Researcher: The target is an ankyrin repeat domain-containing protein from Brachyspira aalborgi.

Target sequence: MSCAMDFREFNTNKGEIIIPNNKEELELMQACKNGDLEKVKSLVEANKYNNNILKKAKSIALSNLRLDVVSYIQKEMAKNDLDKILPKDDHTDLQ

Starting minibinder: SLSPRERVIAMAEAFLSAVEIDVRTGATDEDRREFRTGFRRLEKFLKAQGLDREYGRRFRRIMAL

In silico complex, binder last:
Amino acid sequence: MSCAMDFREFNTNKGEIIIPNNKEELELMQACKNGDLEKVKSLVEANKYNNNILKKAKSIALSNLRLDVVSYIQKEMAKNDLDKILPKDDHTDLQ
Amino acid sequence: SLSPRERVIAMAEAFLSAVEIDVRTGATDEDRREFRTGFRRLEKFLKAQGLDREYGRRFRRIMAL
């Protein structure tokens, strides 16, 4: 797990580097660690985390026995997998 | 209204199911360290219900997949 601020963060700073995206990832990991399901939902709805990040979040939730958070993350990972395979139905009723 | 034993079983089953999914799809070494940490915490509840040997064998089996 890479929830700690580490040297990879510094390596993404190429002199003109904007703060890495891991702030939102760190917030997610902390919410998972704390079992804050509502915060996890809010972060996942506001950000598009790929399944690599969600898998890390799941591992942190598992290590802290936040099983409601684990269940939620698994559902979101499954949705992401389905989005890869099934075309979206963007048919809306037309007039 | 689940009994304390039933709640521990439900926790253990949910935990093992979630770990198995990740092991089968490719858990990293870091993930596996997190799974072992979680199981050690779960094991305290399992011991209180006399279930730690049974679930310990299952966890080790799942981790070996």

Modeller: All structures and changes in binding here are computed predictions, unconfirmed by measurement.

Researcher: Tell me if the binder substitution A10L compromises binding.

Modeller: Yes, predicted binding is compromised. Position 10 is in the binder's first helix, and neither alanine nor leucine makes lasting contact with the target, so the contacts don't explain the loss. The starting design remains the incumbent.

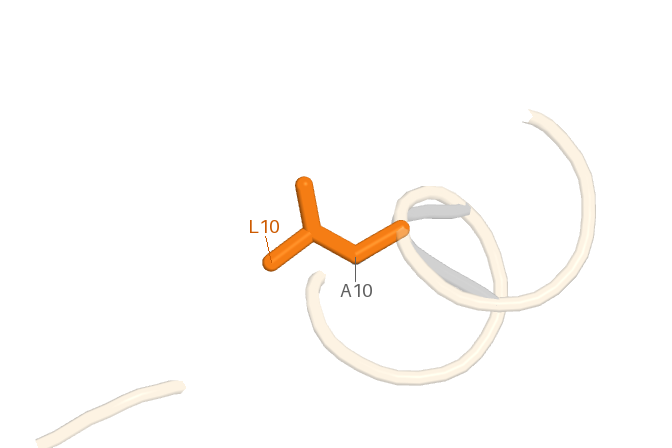
A10L, with the old binder overlaid on the new pose, the old side chain gray and the new orange; target residues, otherwise blue, are too distant to appear. Each close-up shows one of several predicted models, with close polar atoms joined by dashes; the discussion ignores those that don't recur across predictions.

Researcher: Compare R41N with the incumbent: which binds more tightly?

Modeller: The incumbent, by a wide predicted margin. From the second helix, R41 hydrogen-bonds to the target's N64 and S63 backbone, and lies against N64 and L65. Asparagine keeps the S63 bond and L65 contact but loses N64, probably for lack of reach. Elsewhere, binder A18 loses its backbone hydrogen bond to target K58, while binder D22 and F35 stop packing against target K58 and S59, respectively.

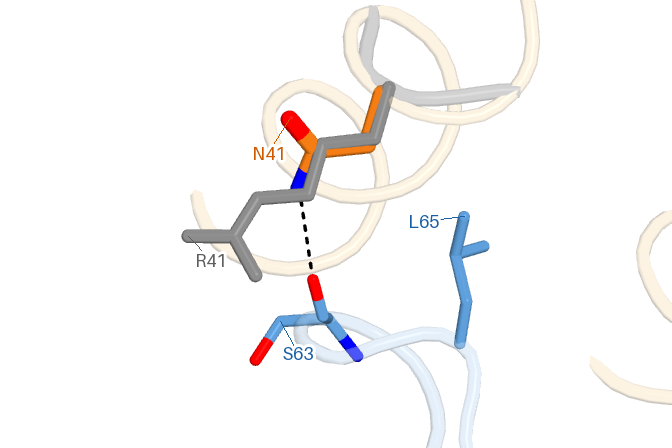
R41N beside target S63 and L65, with the old binder overlaid on the new pose.

Researcher: Would M11L bind less well than the incumbent?

Modeller: Yes, it is predicted to bind far less well. Either residue at this first-helix position meets target L67, but with leucine, binder F15 loses L67 and binder D22 loses target K55. The branched side chain may fit less easily than flexible methionine and shift the helix.

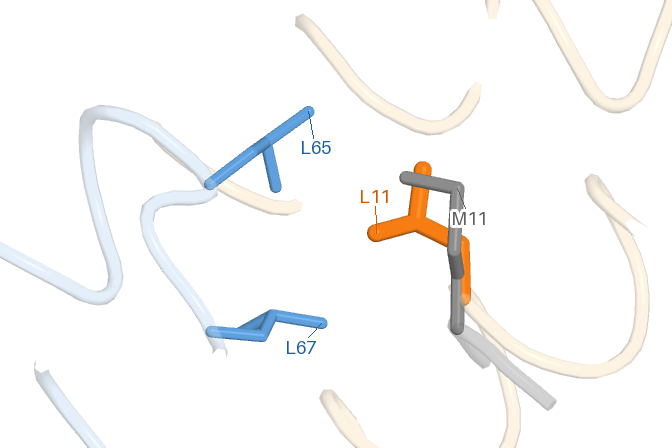
M11L with target L65 and L67.

Researcher: Tell me if A14D compromises binding.

Modeller: Yes, severely in the prediction. A14, on the first helix, only grazes target L67, and the aspartate variant cannot be placed reliably on the target. A plausible reason is the cost of stripping water from a charge beside a leucine.

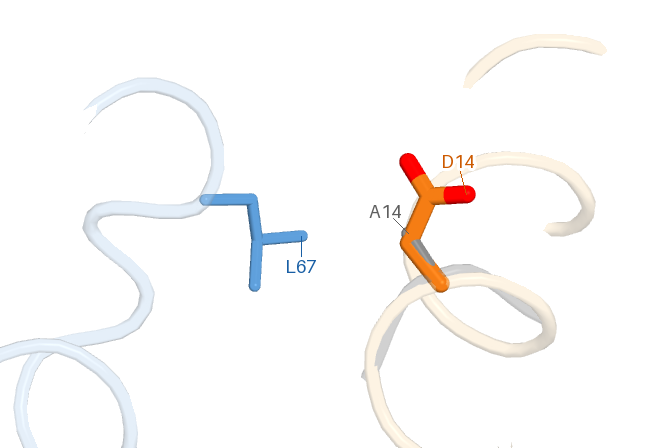
A14D near target L67, with the variant overlaid on the earlier design's pose.

Researcher: Which binds more tightly, G38M or the incumbent?

Modeller: The incumbent is predicted to be far tighter. G38, on the second helix, lightly brushes target L62, S63 and L65, and with methionine no dependable binding arrangement emerges. Having no side chain, glycine probably allows a close approach that methionine blocks.

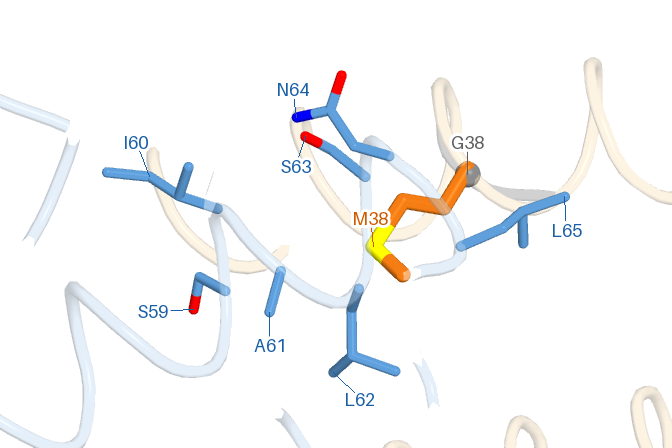
G38M with target S59 through L65, the variant overlaid on the earlier design's pose.

Researcher: Would A14F bind less well than the incumbent?

Modeller: No, it is predicted to bind better. Where alanine hardly reaches target L67, the ring rests against L67, V70 and S71. Binder F15, V19 and T37 lose their respective contacts with target L67, L62 and S63, but covering this largely nonpolar patch apparently outweighs that. Aspartate's problem thus looks like chemistry rather than space. A14F is carried forward.

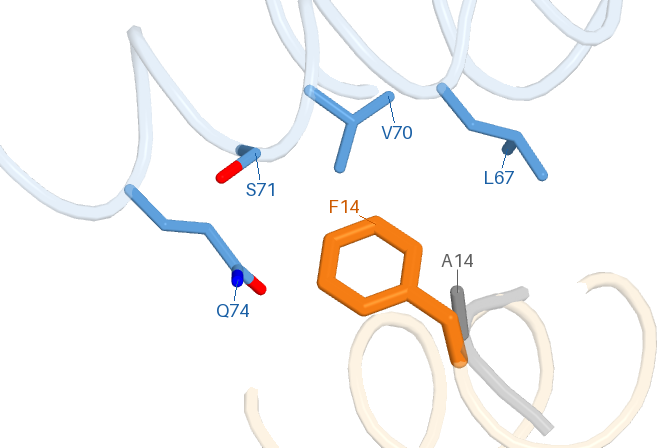
A14F with target L67, V70, S71 and Q74.

Researcher: Tell me if adding D31E compromises binding.

Modeller: It doesn't; it strengthens predicted binding. In the incumbent, D31 on the second helix sits against target S59. Glutamate keeps that contact, and also lies against target K55 and forms a salt bridge with it, although binder D22 loses its K55 contact. The extra methylene probably brings the negative charge within reach of the lysine. The incumbent now carries A14F and D31E.

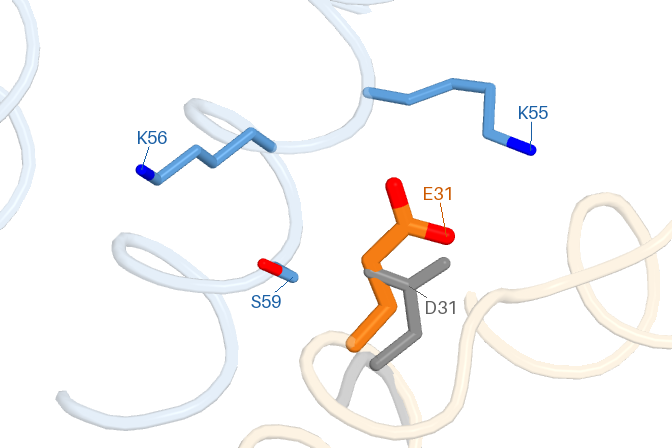
D31E with target K55, K56 and S59.

Researcher: Compare I21L with this incumbent: which binds more tightly?

Modeller: Neither; they look equivalent in the prediction. Both isomers only skim target K58 and Q74 from the first helix, so moving the branch point probably changes little. The incumbent keeps I21.

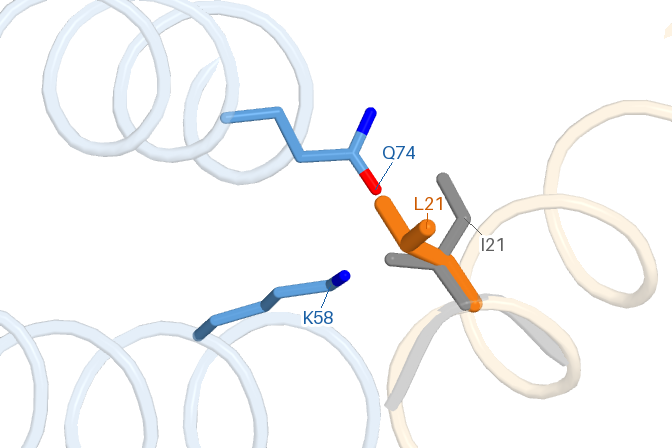
I21L with target K58 and Q74.

Researcher: Would F35W bind less well than the incumbent?

Modeller: Yes, its computed binding is far weaker. Both rings press against target S59 and L62 from the second helix, and binder D22 even regains target K55, so the contacts don't account for the drop. The bulkier indole may fit poorly, but that is conjecture.

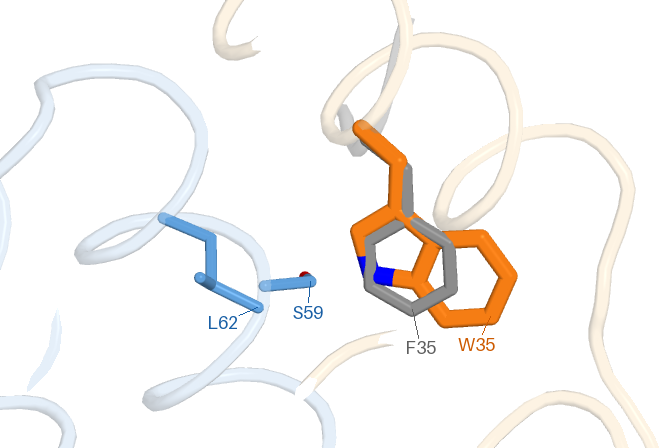
F35W with target S59 and L62.

Researcher: Tell me if E34D compromises binding.

Modeller: No, predicted binding is intact. E34, on the second helix, touches target S59 and S63 and hydrogen-bonds to S63. The shorter aspartate touches both but bonds to S59 instead, apparently an even trade. E34 stays.

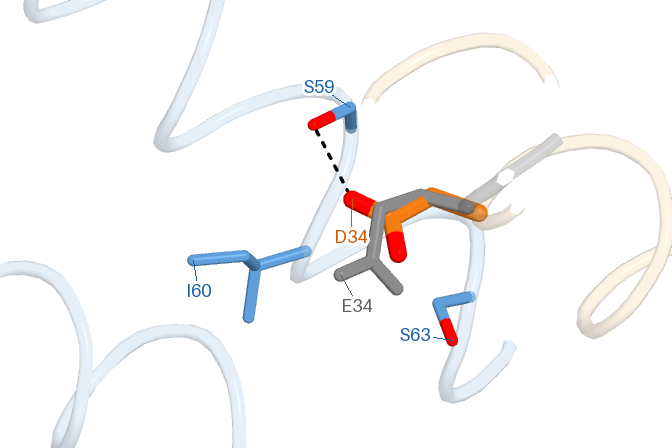
E34D with target S59, I60 and S63.

Researcher: Between E20K and the incumbent, which binds more tightly?

Modeller: Neither has a predicted edge. The substitution reverses a charge on the first helix, but neither side chain steadily engages the target, which is probably why it matters so little. The incumbent is unchanged.

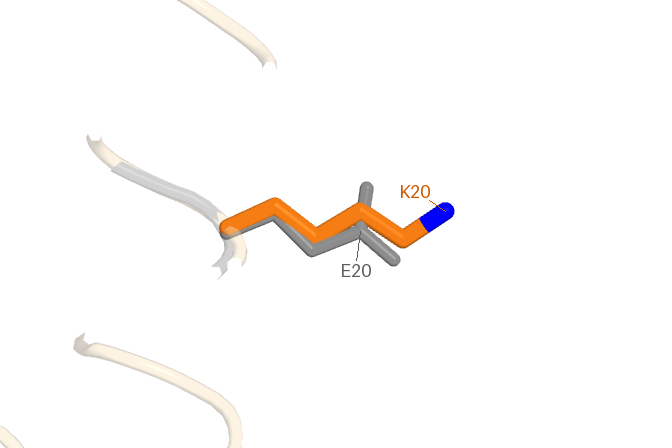
E20K, with no target residue near enough to draw.

Researcher: Would F45H bind less well than the incumbent?

Modeller: No, it is expected to bind about as well. F45, on the second helix, has only a glancing contact with target L65, and histidine makes no consistent contact. That touch seems dispensable, but the round brings no gain, so F45 stays.

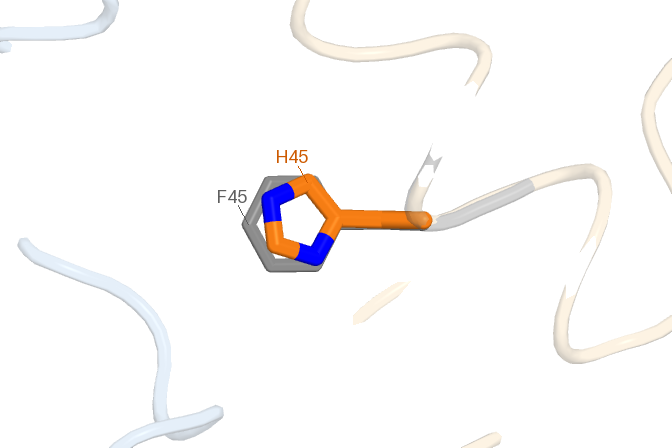
F45H, with the old binder overlaid on the new pose and no target residue near enough to draw.

Researcher: Tell me if F14Y compromises binding.

Modeller: Yes, modelled binding is weaker. Tyrosine keeps the ring's contacts with target L67, V70 and S71, and adds hydrogen bonds to the target's Q74 and S71 backbone, while binder R41 no longer lies against target N64. The new bonds may not repay that loss and the cost of taking a hydroxyl out of water. F14 is retained.

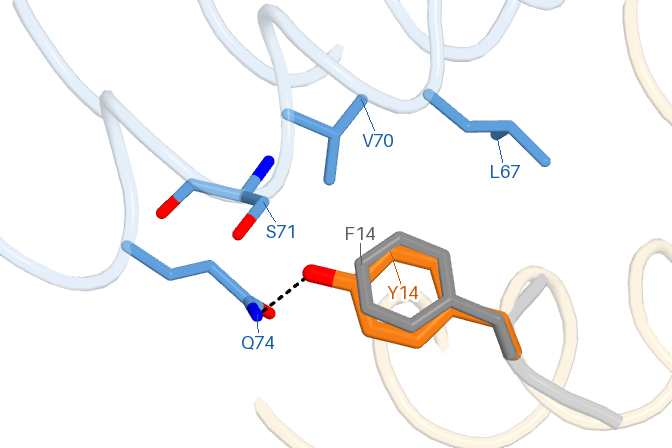
F14Y with target L67, V70, S71 and Q74.

Researcher: Compare F15H with the incumbent: which binds more tightly?

Modeller: The prediction strongly favors the incumbent. F15, on the first helix, nestles against target L62 and L65, whereas the histidine variant finds no convincing position on the target. A smaller, more polar ring is probably a poor partner for these leucines.

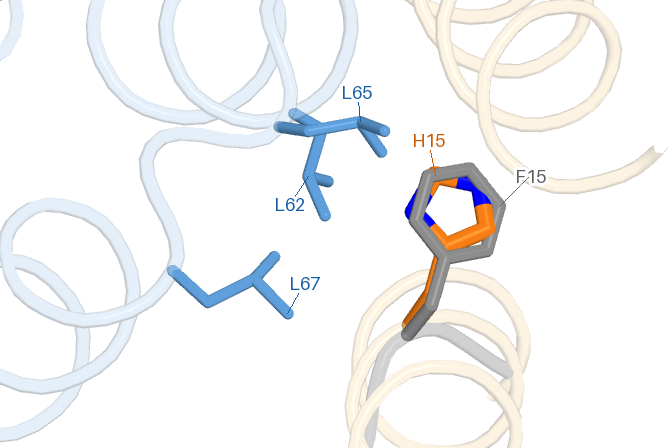
F15H with target L62, L65 and L67, the variant overlaid on the earlier design's pose.

Researcher: Would E34Y bind less well than the incumbent?

Modeller: No, about as well, as modelled. Tyrosine gives up the hydrogen bond to target S63, still touches S59 and S63, and reaches I60. Binder F45 also settles against target L65. The added packing may offset the lost bond, and the incumbent stands.

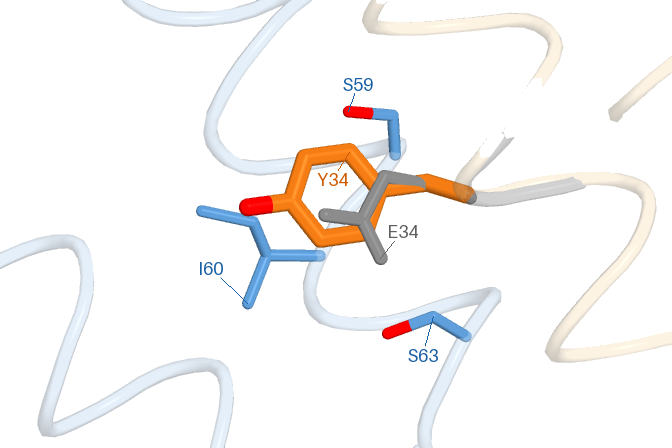
E34Y with target S59, I60 and S63.

Researcher: Tell me if I21H compromises binding.

Modeller: No, computed binding is about the same. Isoleucine only brushes target K58 and Q74, and histidine keeps just the faint K58 contact. As with leucine, this suggests a peripheral position that contributes little. The substitution is not carried forward.

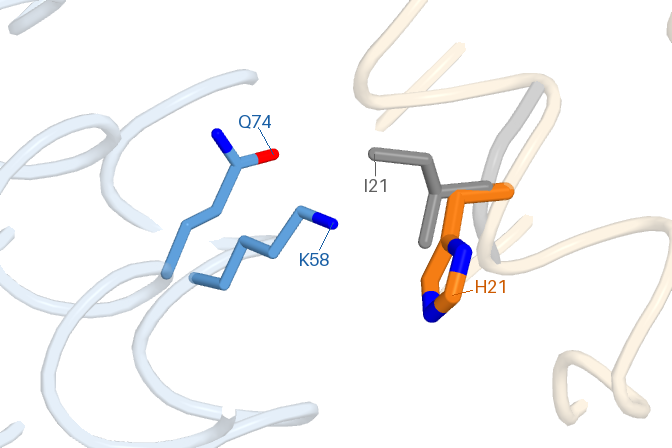
I21H with target K58 and Q74.

Researcher: Which binds more tightly, R41F or the incumbent?

Modeller: The incumbent, and the predicted gap is large. Phenylalanine still meets target L65 but loses arginine's contact with target N64 and its hydrogen bond to the S63 backbone. Asparagine keeps that bond and also fares badly, so the position seems to need both length and hydrogen-bond donors.

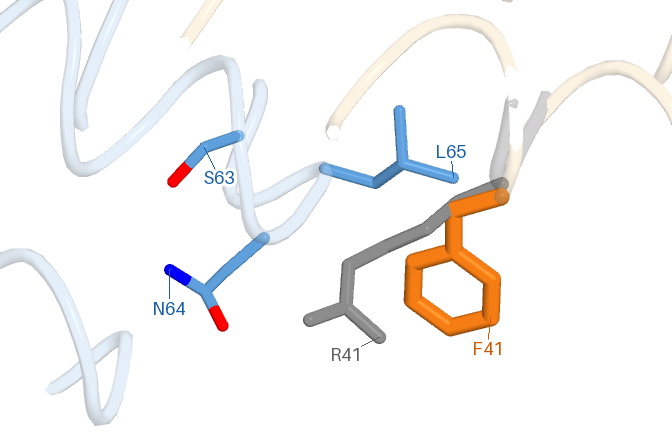
R41F with target S63, N64 and L65.

Researcher: Would E30D bind less well than the incumbent?

Modeller: No, it is predicted to bind about as well. E30, on the second helix, forms a salt bridge with target K56, while the shorter aspartate has no stable target contact. That bridge apparently adds little, perhaps because water competes for the charges. E30 stays.

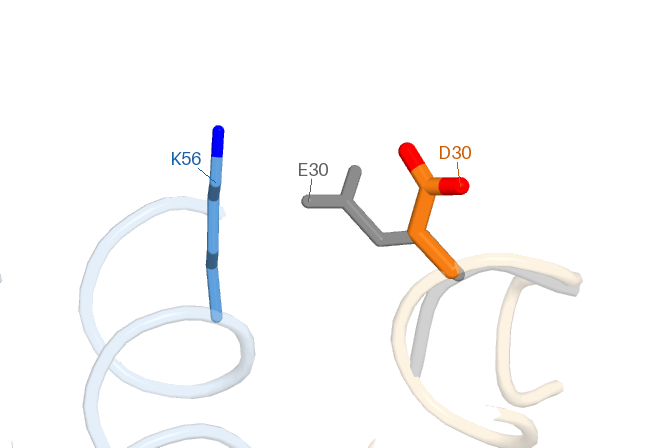
E30D with target K56.

Researcher: Which design is best overall?

Modeller: The one carrying A14F and D31E. It is predicted to bind far better than the starting design, and its interface is modelled with confidence.

Final sequence: SLSPRERVIAMAEFFLSAVEIDVRTGATDEERREFRTGFRRLEKFLKAQGLDREYGRRFRRIMAL

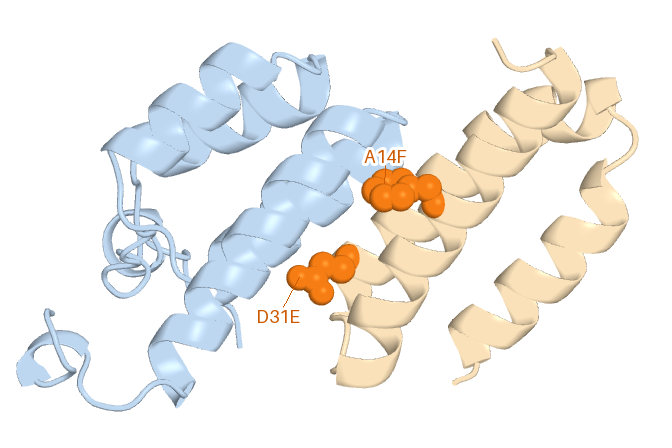
The final complex, with the target pale blue, the binder pale orange and the side chains from A14F and D31E as orange spheres.

Researcher: What does this target want from a binder?

Modeller: The predictions favor well-fitted nonpolar side chains over the target's leucines. Binder M11 meets target L67, binder F14 covers target L67, V70 and S71, and binder F15, F35 and L42 share target L62 and L65, though L42 is untested. Around that core, they favor arginine at binder position 41 to reach the target's S63 backbone and N64, and glutamate at 31 to pair with target K55. Binder D22 pairs with target K58, and the backbones of binder A18 and G26 hydrogen-bond to target K58 and K55, but no round tests those positions.

The predictions argue against aspartate or tyrosine at binder position 14, histidine at 15, and asparagine or phenylalanine at 41. Being nonpolar is not enough, since leucine at 10 or 11, tryptophan at 35 and methionine at 38 all weaken predicted binding. Binder positions 20, 21, 30, 34 and 45 tolerate the substitutions tried, so they look like the safest places to vary.